# A helical minibinder on the sheet of a nuclear transport factor 2 family protein

The surface under study is a stretch of β-sheet, with its bordering loops, on a nuclear transport factor 2 family protein from Flavobacterium. Isoleucine, phenylalanine and methionine side chains line the strands, with polar and charged residues around them. A 64-residue minibinder lays two helices across this surface.

Target sequence: MKFRTLLLSAPAMMLLACEKPIERSELGESEISEIKTEIQEIEDRYAIAVNSKNVDSIMTYYADDAISYDSNAKPLHGKEEIRESMEDLAKGFPKRAGIKYTITEIIPSSDGQQVIEIGHYKISDPKGINYGTGNFFSIFHKRNGKYVCIRDMQTPDDNK

Starting binder sequence: MINFNNEEDLRALEEYKKDLEKKKEEAEEDGSPEGKKIAKALQGKIKVVEMAIKILKEIIEEQQ

A model of the two together, with the target as the first chain:
């Protein structure tokens, strides 16, 4: 009886071989979890602002000296250039569509003052029609007790 | 002045990229339509991580 091979259902282990968090000696797991929660709350507020086309609220995401990058265009330097881009985005955003941002990974600095976020976005409507997906990164600095974005970029998925 | 250890963060990003590349390779070795779909999604994430690495390197250079 060579059955014990039922243990070879181990395919379930492949599902678990996933995320090995990057080890940060000065921050504990509780502190990293709190930072991740705080960043997700920032992304949720940003999504609400984008979905309501509220450019003033959108701009609260960014530091005064932020640079926003695009793979196909010149970087946008500072709040004025970023605001102009967000005003164009608000005009072109599908009327019934909503965007959602999901954190894939965070890399906080050892003192928690810088956070690098890697994430994924999805744009859809209430019927589930997909208007686009992609990846993004954001680099946050903590200024006056708040994380503000100093660098970001998003890259649409190759969906065609 | 906030004191960031950008070199440490750069190493962490590069390690994350290597983990993604390993998972992409494993998905490609699977050979199934699902494995191909996973590999494509991972390639998209690897691209954005590469851009994050580039920008962090630029920040480090500006501080020198």
């Amino acid at each position: 009886m060579k059955f014990r091979t039922l243990l070879l259902s181990a395919p379930a282990m492949m599902l678990l071989a996933c995320e090995k968090p990057i080890e940060r000696s000065e921050l504990g797991e509780s502190e990293i979890s709190e930072i991740k929660t705080e960043i997700q709350e920032i992304e949720d507020r940003y999504a609400i602002a984008v979905n309501s086309k509220n450019v003033d609220s959108i701009m609260t995401y960014y530091a005064d000296d932020a640079i926003s990058y695009d793979s196909n265009a010149k970087p946008l330097h500072g709040k004025e250039e970023i605001r102009e881009s967000m005003e164009d985005l608000a005009k072109g955003f599908p009327k019934r569509a909503g965007i959602k941002y999901t954190i894939t990974e965070i890399i906080p600095s050892s003192d928690g003052q810088q956070v690098i976020e890697i994430g994924h976005y999805k744009i859809s409507d209430p019927k589930g029609i997909n208007y686009g997906t992609g990846n993004f990164f954001s680099i946050f600095h903590k200024r006056n007790g708040k994380y503000v974005c100093i660098r970001d970029m998003q890259t649409p998925d190759d969906n065609k | 002045m906030i004191n960031f250890n950008n070199e440490e963060d750069l190493r962490a990003l590069e390690e994350y990229k290597k983990d993604l590349e390993k998972k992409k390779e494993e998905a490609e070795e699977d050979g199934s339509p699902e494995g191909k779909k996973i590999a494509k999604a991972l390639q998209g994430k690897i691209k954005v991580v590469e851009m994050a690495i580039k920008i962090l390197k630029e920040i480090i250079e500006e501080q020198q």

All structures and outcomes here come from computed predictions, and no affinity has been measured. Each mutant is built from, and compared with, the parent sequence, meaning the best design so far. Mutations always refer to the binder.

## A12S/K23R/K45Y/V48G

With A12S/K23R/K45Y/V48G in place, predicted binding falls sharply. In the parent, Lys45 of helix 2 hydrogen-bonds to target Thr104 and Asn135, and Val48 rests on target Asn135 and Phe136. In helix 1, Ala12 touches target Ile107, while Lys23 has no regular partner. The mutant cannot be placed reliably on the target. Replacing lysine with a ring and stripping away the valine side chain could both disrupt the fit, but their effects cannot be separated.

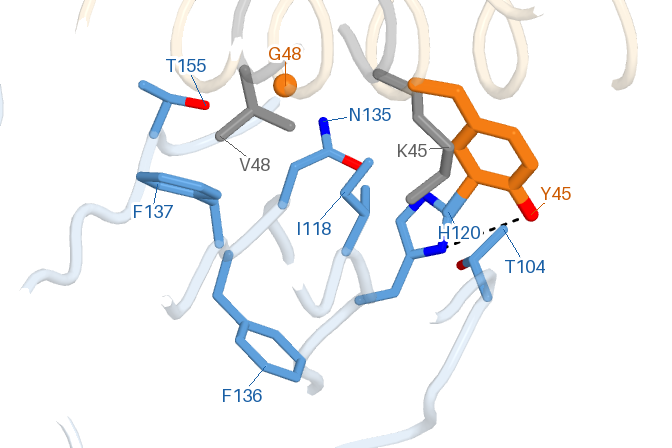
K45Y and V48G near target Thr104, Ile118, Asn135 and Phe136, with old side chains in gray, new ones in orange and target residues in blue. Dashes in these pictures mark polar contacts in a single prediction; the description keeps to bonds found in a majority of the models.

## L13Y

In terms of predicted binding, L13Y is a large step backward from the parent. Leu13, in helix 1, sits against target Ile107 and Ile116. Tyrosine keeps those partners and adds a hydrogen bond to the Ile107 backbone, but binder Tyr16 loses target Ile118. The bulky ring may keep the helix from seating well, at a cost that the hydrogen bond does not repay.

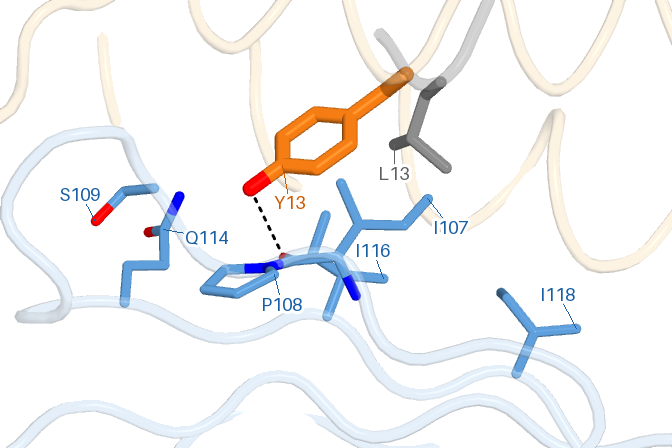
L13Y beside target Ile107, Ile116 and Ile118.

## D9V

All told, the D9V mutant is predicted to bind about as well as the parent. Asp9, in helix 1, touches target Ser109 and hydrogen-bonds to target Gln114. Valine gives up that bond and reaches target Ile116, so nonpolar contact plausibly offsets the polar loss. The starting design remains the parent.

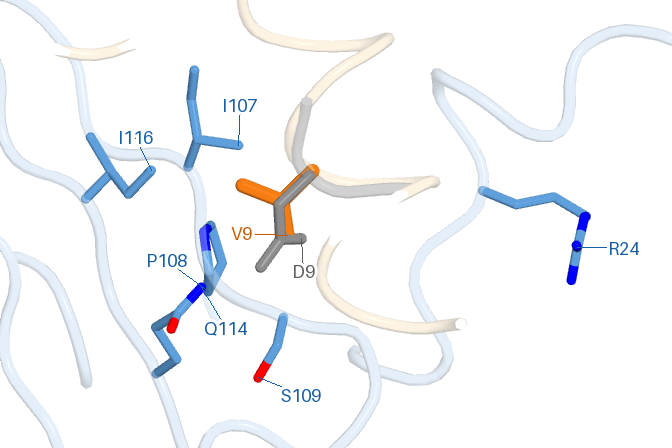
D9V near target Ser109, Gln114 and Ile116.

## M51Y

When M51Y is introduced into the parent, predicted binding improves. Met51, in helix 2, touches only target Met153, whereas tyrosine also covers target Phe137 and Thr155. A broad ring seems to suit this largely nonpolar patch. Elsewhere, binder Glu62 gains a salt bridge to target Arg151, while binder Glu8 and Lys40 lose their contacts with target Arg24 and Asp158, respectively. M51Y is carried forward.

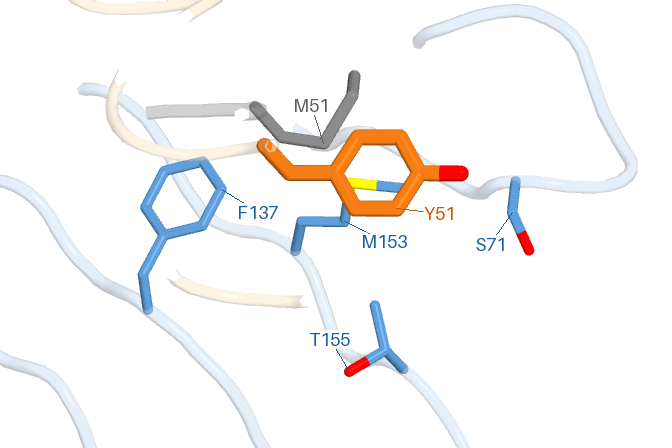
M51Y beside target Phe137, Met153 and Thr155.

## D9L/V48L/Y51L/I59Q

With D9L/V48L/Y51L/I59Q in place, modelled binding drops steeply. Leu9 trades its hydrogen bond to target Gln114 for wider nonpolar contact, Leu48 adds target Phe137, and Gln59 hydrogen-bonds to target Arg151, which isoleucine only grazes. Leu51, however, keeps just target Met153, and the backbone of binder Gly44 loses its bond to target Asn135. Removing the ring may contribute, though this combination cannot prove it. New contacts alone do not guarantee a better prediction.

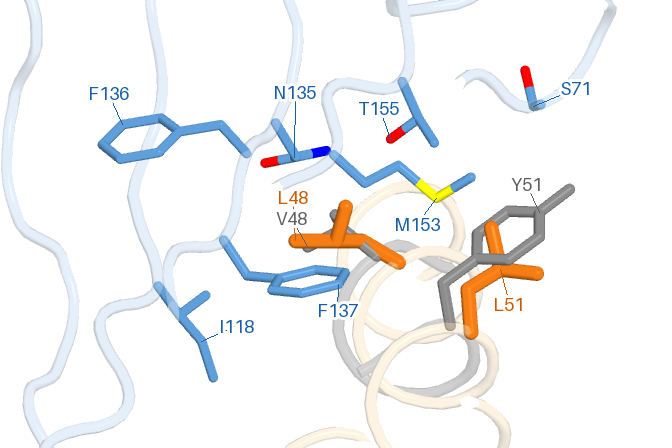
V48L and Y51L near target Asn135, Phe136, Phe137, Met153 and Thr155.

## A12V/Y16R/K45S/A52Y

For predicted binding, A12V/Y16R/K45S/A52Y is a major setback. In the parent, Ala12 and Ala52 lie against target Ile107 and Phe137, respectively, Tyr16 covers target Glu105 and Ile118, and Lys45 reaches target Thr104, Ile118 and Asn135. No dependable binding arrangement emerges for the mutant. Enlarging the alanines could crowd the sheet, and serine is probably too short to replace lysine, but neither idea is tested separately.

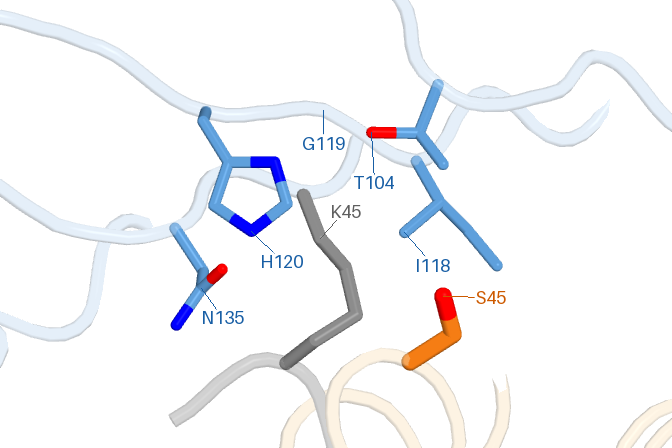
K45S near target Thr104, Ile118 and Asn135.

## D9N/A12G/G44N/L56T

Overall, the D9N/A12G/G44N/L56T mutant is predicted to bind more strongly. Asn9 keeps the hydrogen bond to target Gln114, adds bonds to the backbone of target Ile107 and Gln114, and touches target Ile116. Unlike aspartate, an amide can donate hydrogen bonds as well as accept them. In helix 2, Asn44 exchanges glycine's backbone bond to target Asn135 for contact with target Asp157 and a bond to the Asp158 backbone.

Gly12 and Thr56 only skim target Ile107 and Ile116, which their respective predecessors contact more fully, while binder Glu8 gains hydrogen bonds to target Ser110. The new polar contacts may explain the gain, but no mutation can be credited alone. All four enter the parent sequence.

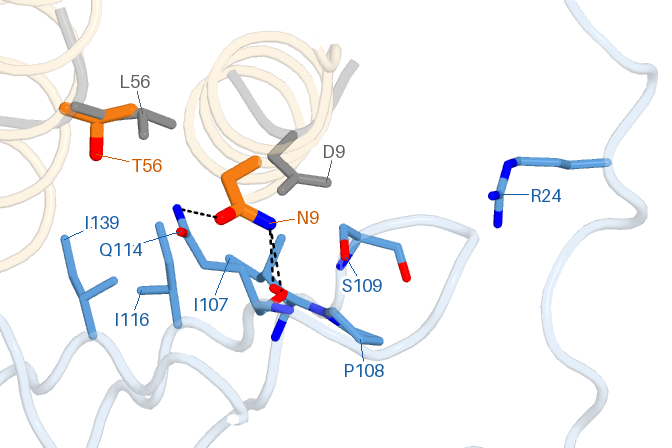
D9N and L56T near target Ile107, Gln114, Ile116 and Ile139.

## G12M/L13K/Y16V/I55M

Introducing G12M/L13K/Y16V/I55M greatly weakens predicted binding. In the parent, Gly12, Leu13 and Tyr16 face target Ile107, with the tyrosine extending to target Glu105 and Ile118. Ile55, in helix 2, meets target Tyr69, Phe137 and Arg151. The mutant's position on the target is too uncertain to assign contacts. Putting a charge against isoleucines and removing an aromatic ring are plausible causes, though unproven.

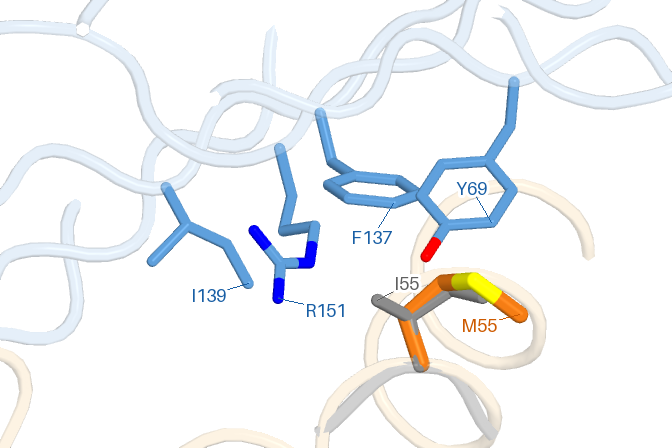
I55M, with the mutant laid onto the earlier design's pose, near target Tyr69, Phe137 and Arg151.

## I55V

With I55V in place, predicted binding stays level. Valine is one carbon smaller than isoleucine but still meets target Tyr69, Phe137 and Arg151. Either branched, nonpolar side chain appears adequate here. The parent keeps Ile55.

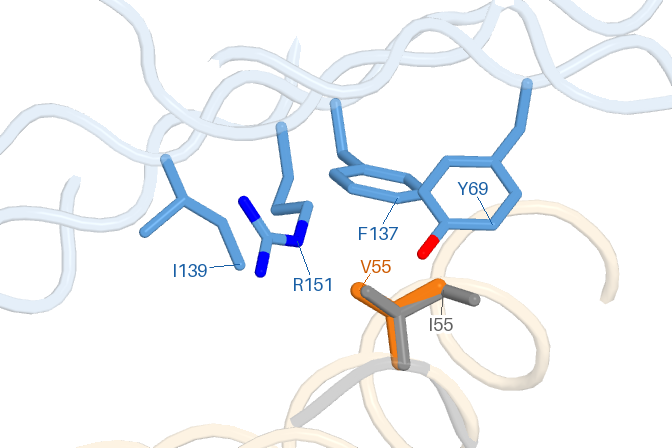
I55V beside target Tyr69, Phe137 and Arg151.

## D19T

In terms of computed binding, D19T is neither a gain nor a loss. Neither aspartate nor threonine at this helix 1 position makes lasting contact with the target, which probably explains why removing the charge matters so little. The parent is unchanged.

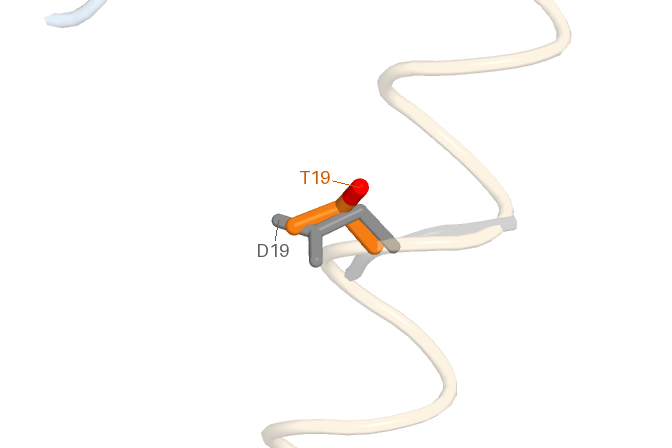
D19T, with no target residue close enough to be drawn.

## E62W

On balance, the E62W mutant is predicted to bind more weakly. Glu62, near the end of helix 2, forms a salt bridge with target Arg151. Tryptophan cannot pair with that charge and finds no other stable partner, and binder Tyr16 also loses target Ile107. The lost salt bridge is the simplest explanation.

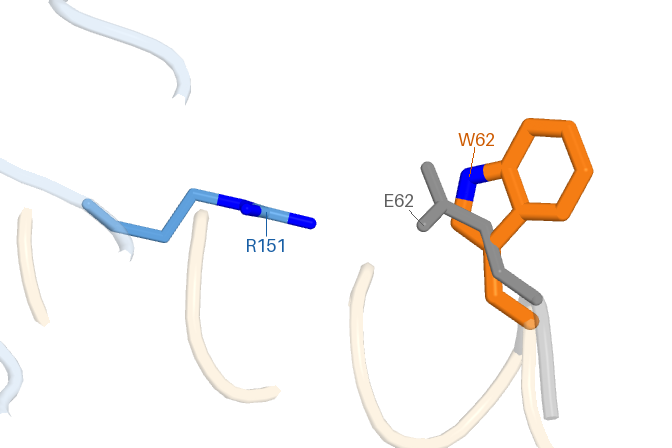
E62W near target Arg151.

## N6S/N9S/K45W/I55S

When N6S/N9S/K45W/I55S is introduced, predicted binding is severely weakened. The binder shifts on the target. Ser6 and Ser9 lose the asparagines' hydrogen bonds to target Gln114, and Ser55 loses hold of the patch around target Tyr69. Trp45 leaves target Thr104 and Ile118 to lie on Asn135, Phe136 and Phe137, while binder Lys40 parts from target Asp158. With both helices disturbed, no single cause stands out.

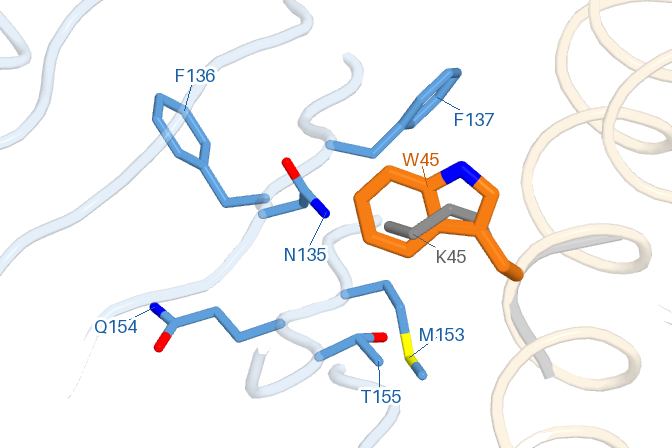
K45W, with the old binder laid onto the new pose, near target Asn135, Phe136 and Phe137.

## V48I

With V48I in place, modelled binding holds roughly steady. Isoleucine keeps valine's contacts with target Asn135, Phe136 and Thr155 and extends to target Phe137, Met153 and Gln154. Binder Lys40, meanwhile, loses its hydrogen bond to the target's Asp158 backbone. There seems to be room for the extra carbon but no clear net benefit, and Val48 stays.

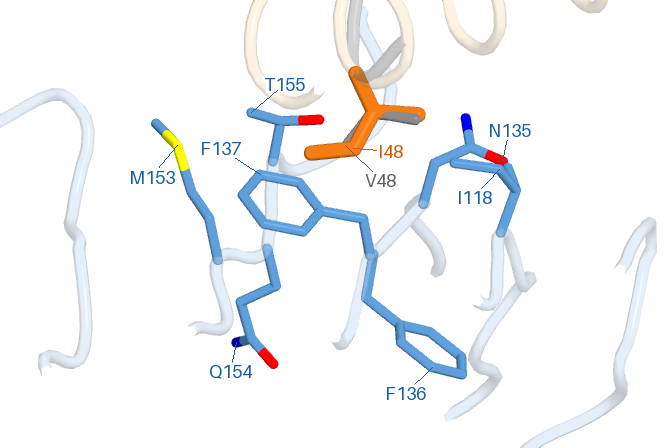
V48I among target Asn135, Phe136, Phe137, Met153, Gln154 and Thr155.

## K23R

For predicted binding, K23R is about even with the parent. The helix 1 position keeps its positive charge, and neither side chain engages the target consistently. This suggests that K23R is not what undermines the earlier A12S/K23R/K45Y/V48G mutant, although the parent differs. Lys23 is retained.

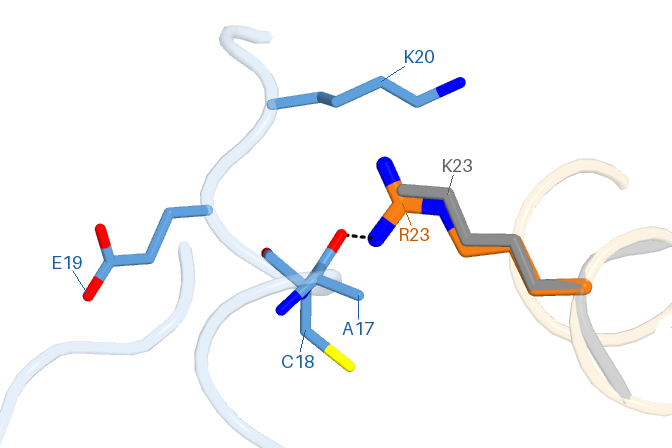
K23R, with the old binder laid onto the new pose, near target Ala17, Cys18, Glu19 and Lys20.

## N5T/L13M/K40R/I55T

Taken as a whole, the N5T/L13M/K40R/I55T mutant is expected to bind less well. Thr5 keeps target Ser109 and adds target Gln114, while Met13 and Thr55 retain their predecessors' partners. Arg40 touches target Asn159 but loses lysine's salt bridge and backbone hydrogen bond with target Asp158. That loss may matter, as may placing the Thr55 hydroxyl against aromatic rings, but neither is isolated.

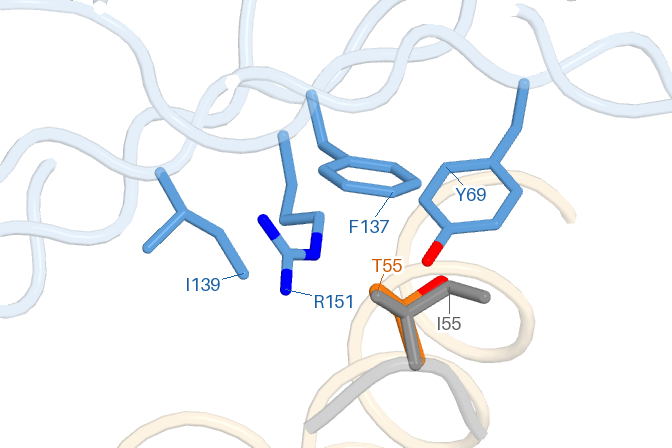
I55T beside target Tyr69, Phe137 and Arg151.

## K45R

When K45R is introduced into the parent, predicted binding is essentially unchanged. Arginine still lies against target Thr104 and Ile118 but loses lysine's hydrogen bonds to target Thr104 and Asn135, while binder Tyr51 regains contact with target Phe137. Those bonds therefore appear dispensable, at least when a long, positive side chain remains. The parent keeps Lys45.

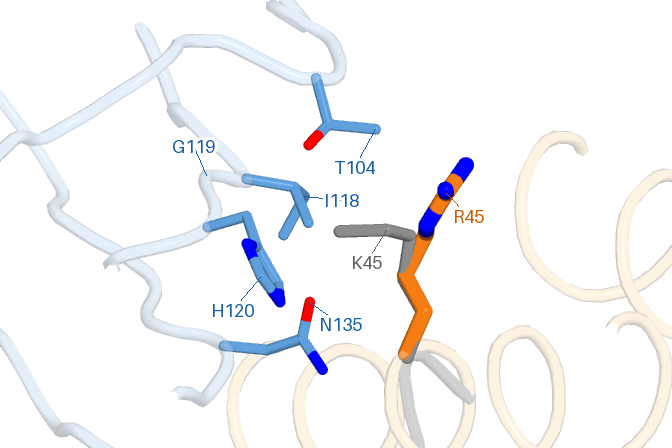
K45R near target Thr104, Ile118 and Asn135.

## The resulting design

The best design carries D9N/A12G/G44N/M51Y/L56T. Its interface is modelled with confidence, and it is predicted to bind better than the starting design.

Final binder sequence: MINFNNEENLRGLEEYKKDLEKKKEEAEEDGSPEGKKIAKALQNKIKVVEYAIKITKEIIEEQQ

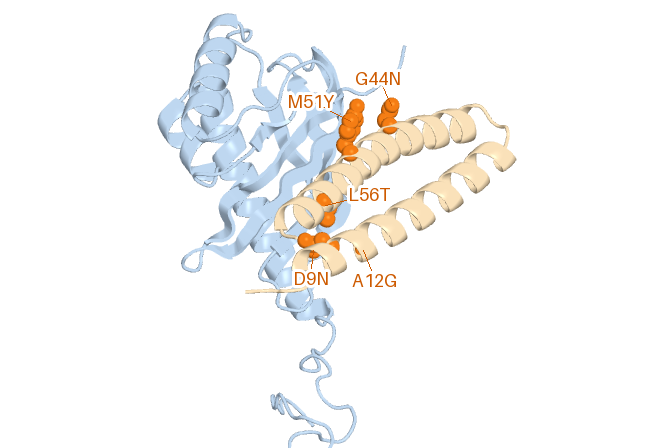
The whole final complex, with the target in pale blue, the binder in pale orange and side chains that differ from the start as orange spheres.

## What this target wants from a binder

The predictions favor closely fitting, mostly nonpolar side chains over the sheet. On helix 1, binder Leu13 and Tyr16 cover target Ile107, Ile116 and Ile118. On helix 2, they favor tyrosine at 51 over target Met153 and Thr155, and accept valine or isoleucine at 48 and 55, flanking the small Ala52 on target Phe137. Position 45 takes lysine or arginine across target Thr104 and Ile118.

Around the rim, the predictions favor polar partners, most clearly binder Glu62 opposite target Arg151. The best design also places Asn6 and Asn9 at target Gln114, and Lys40 and Asn44 at the target's Asp158 loop, although their separate contributions are unresolved. Binder positions 19 and 23 tolerate the changes tried.

The clearest things to avoid are tyrosine at 13 and tryptophan in place of Glu62, each of which lowers predicted binding by itself. Removing the ring at 16 or 51, enlarging Ala52, placing an aromatic or short residue at 45, and making 55 polar also warrant caution, though that evidence comes only from combined mutations.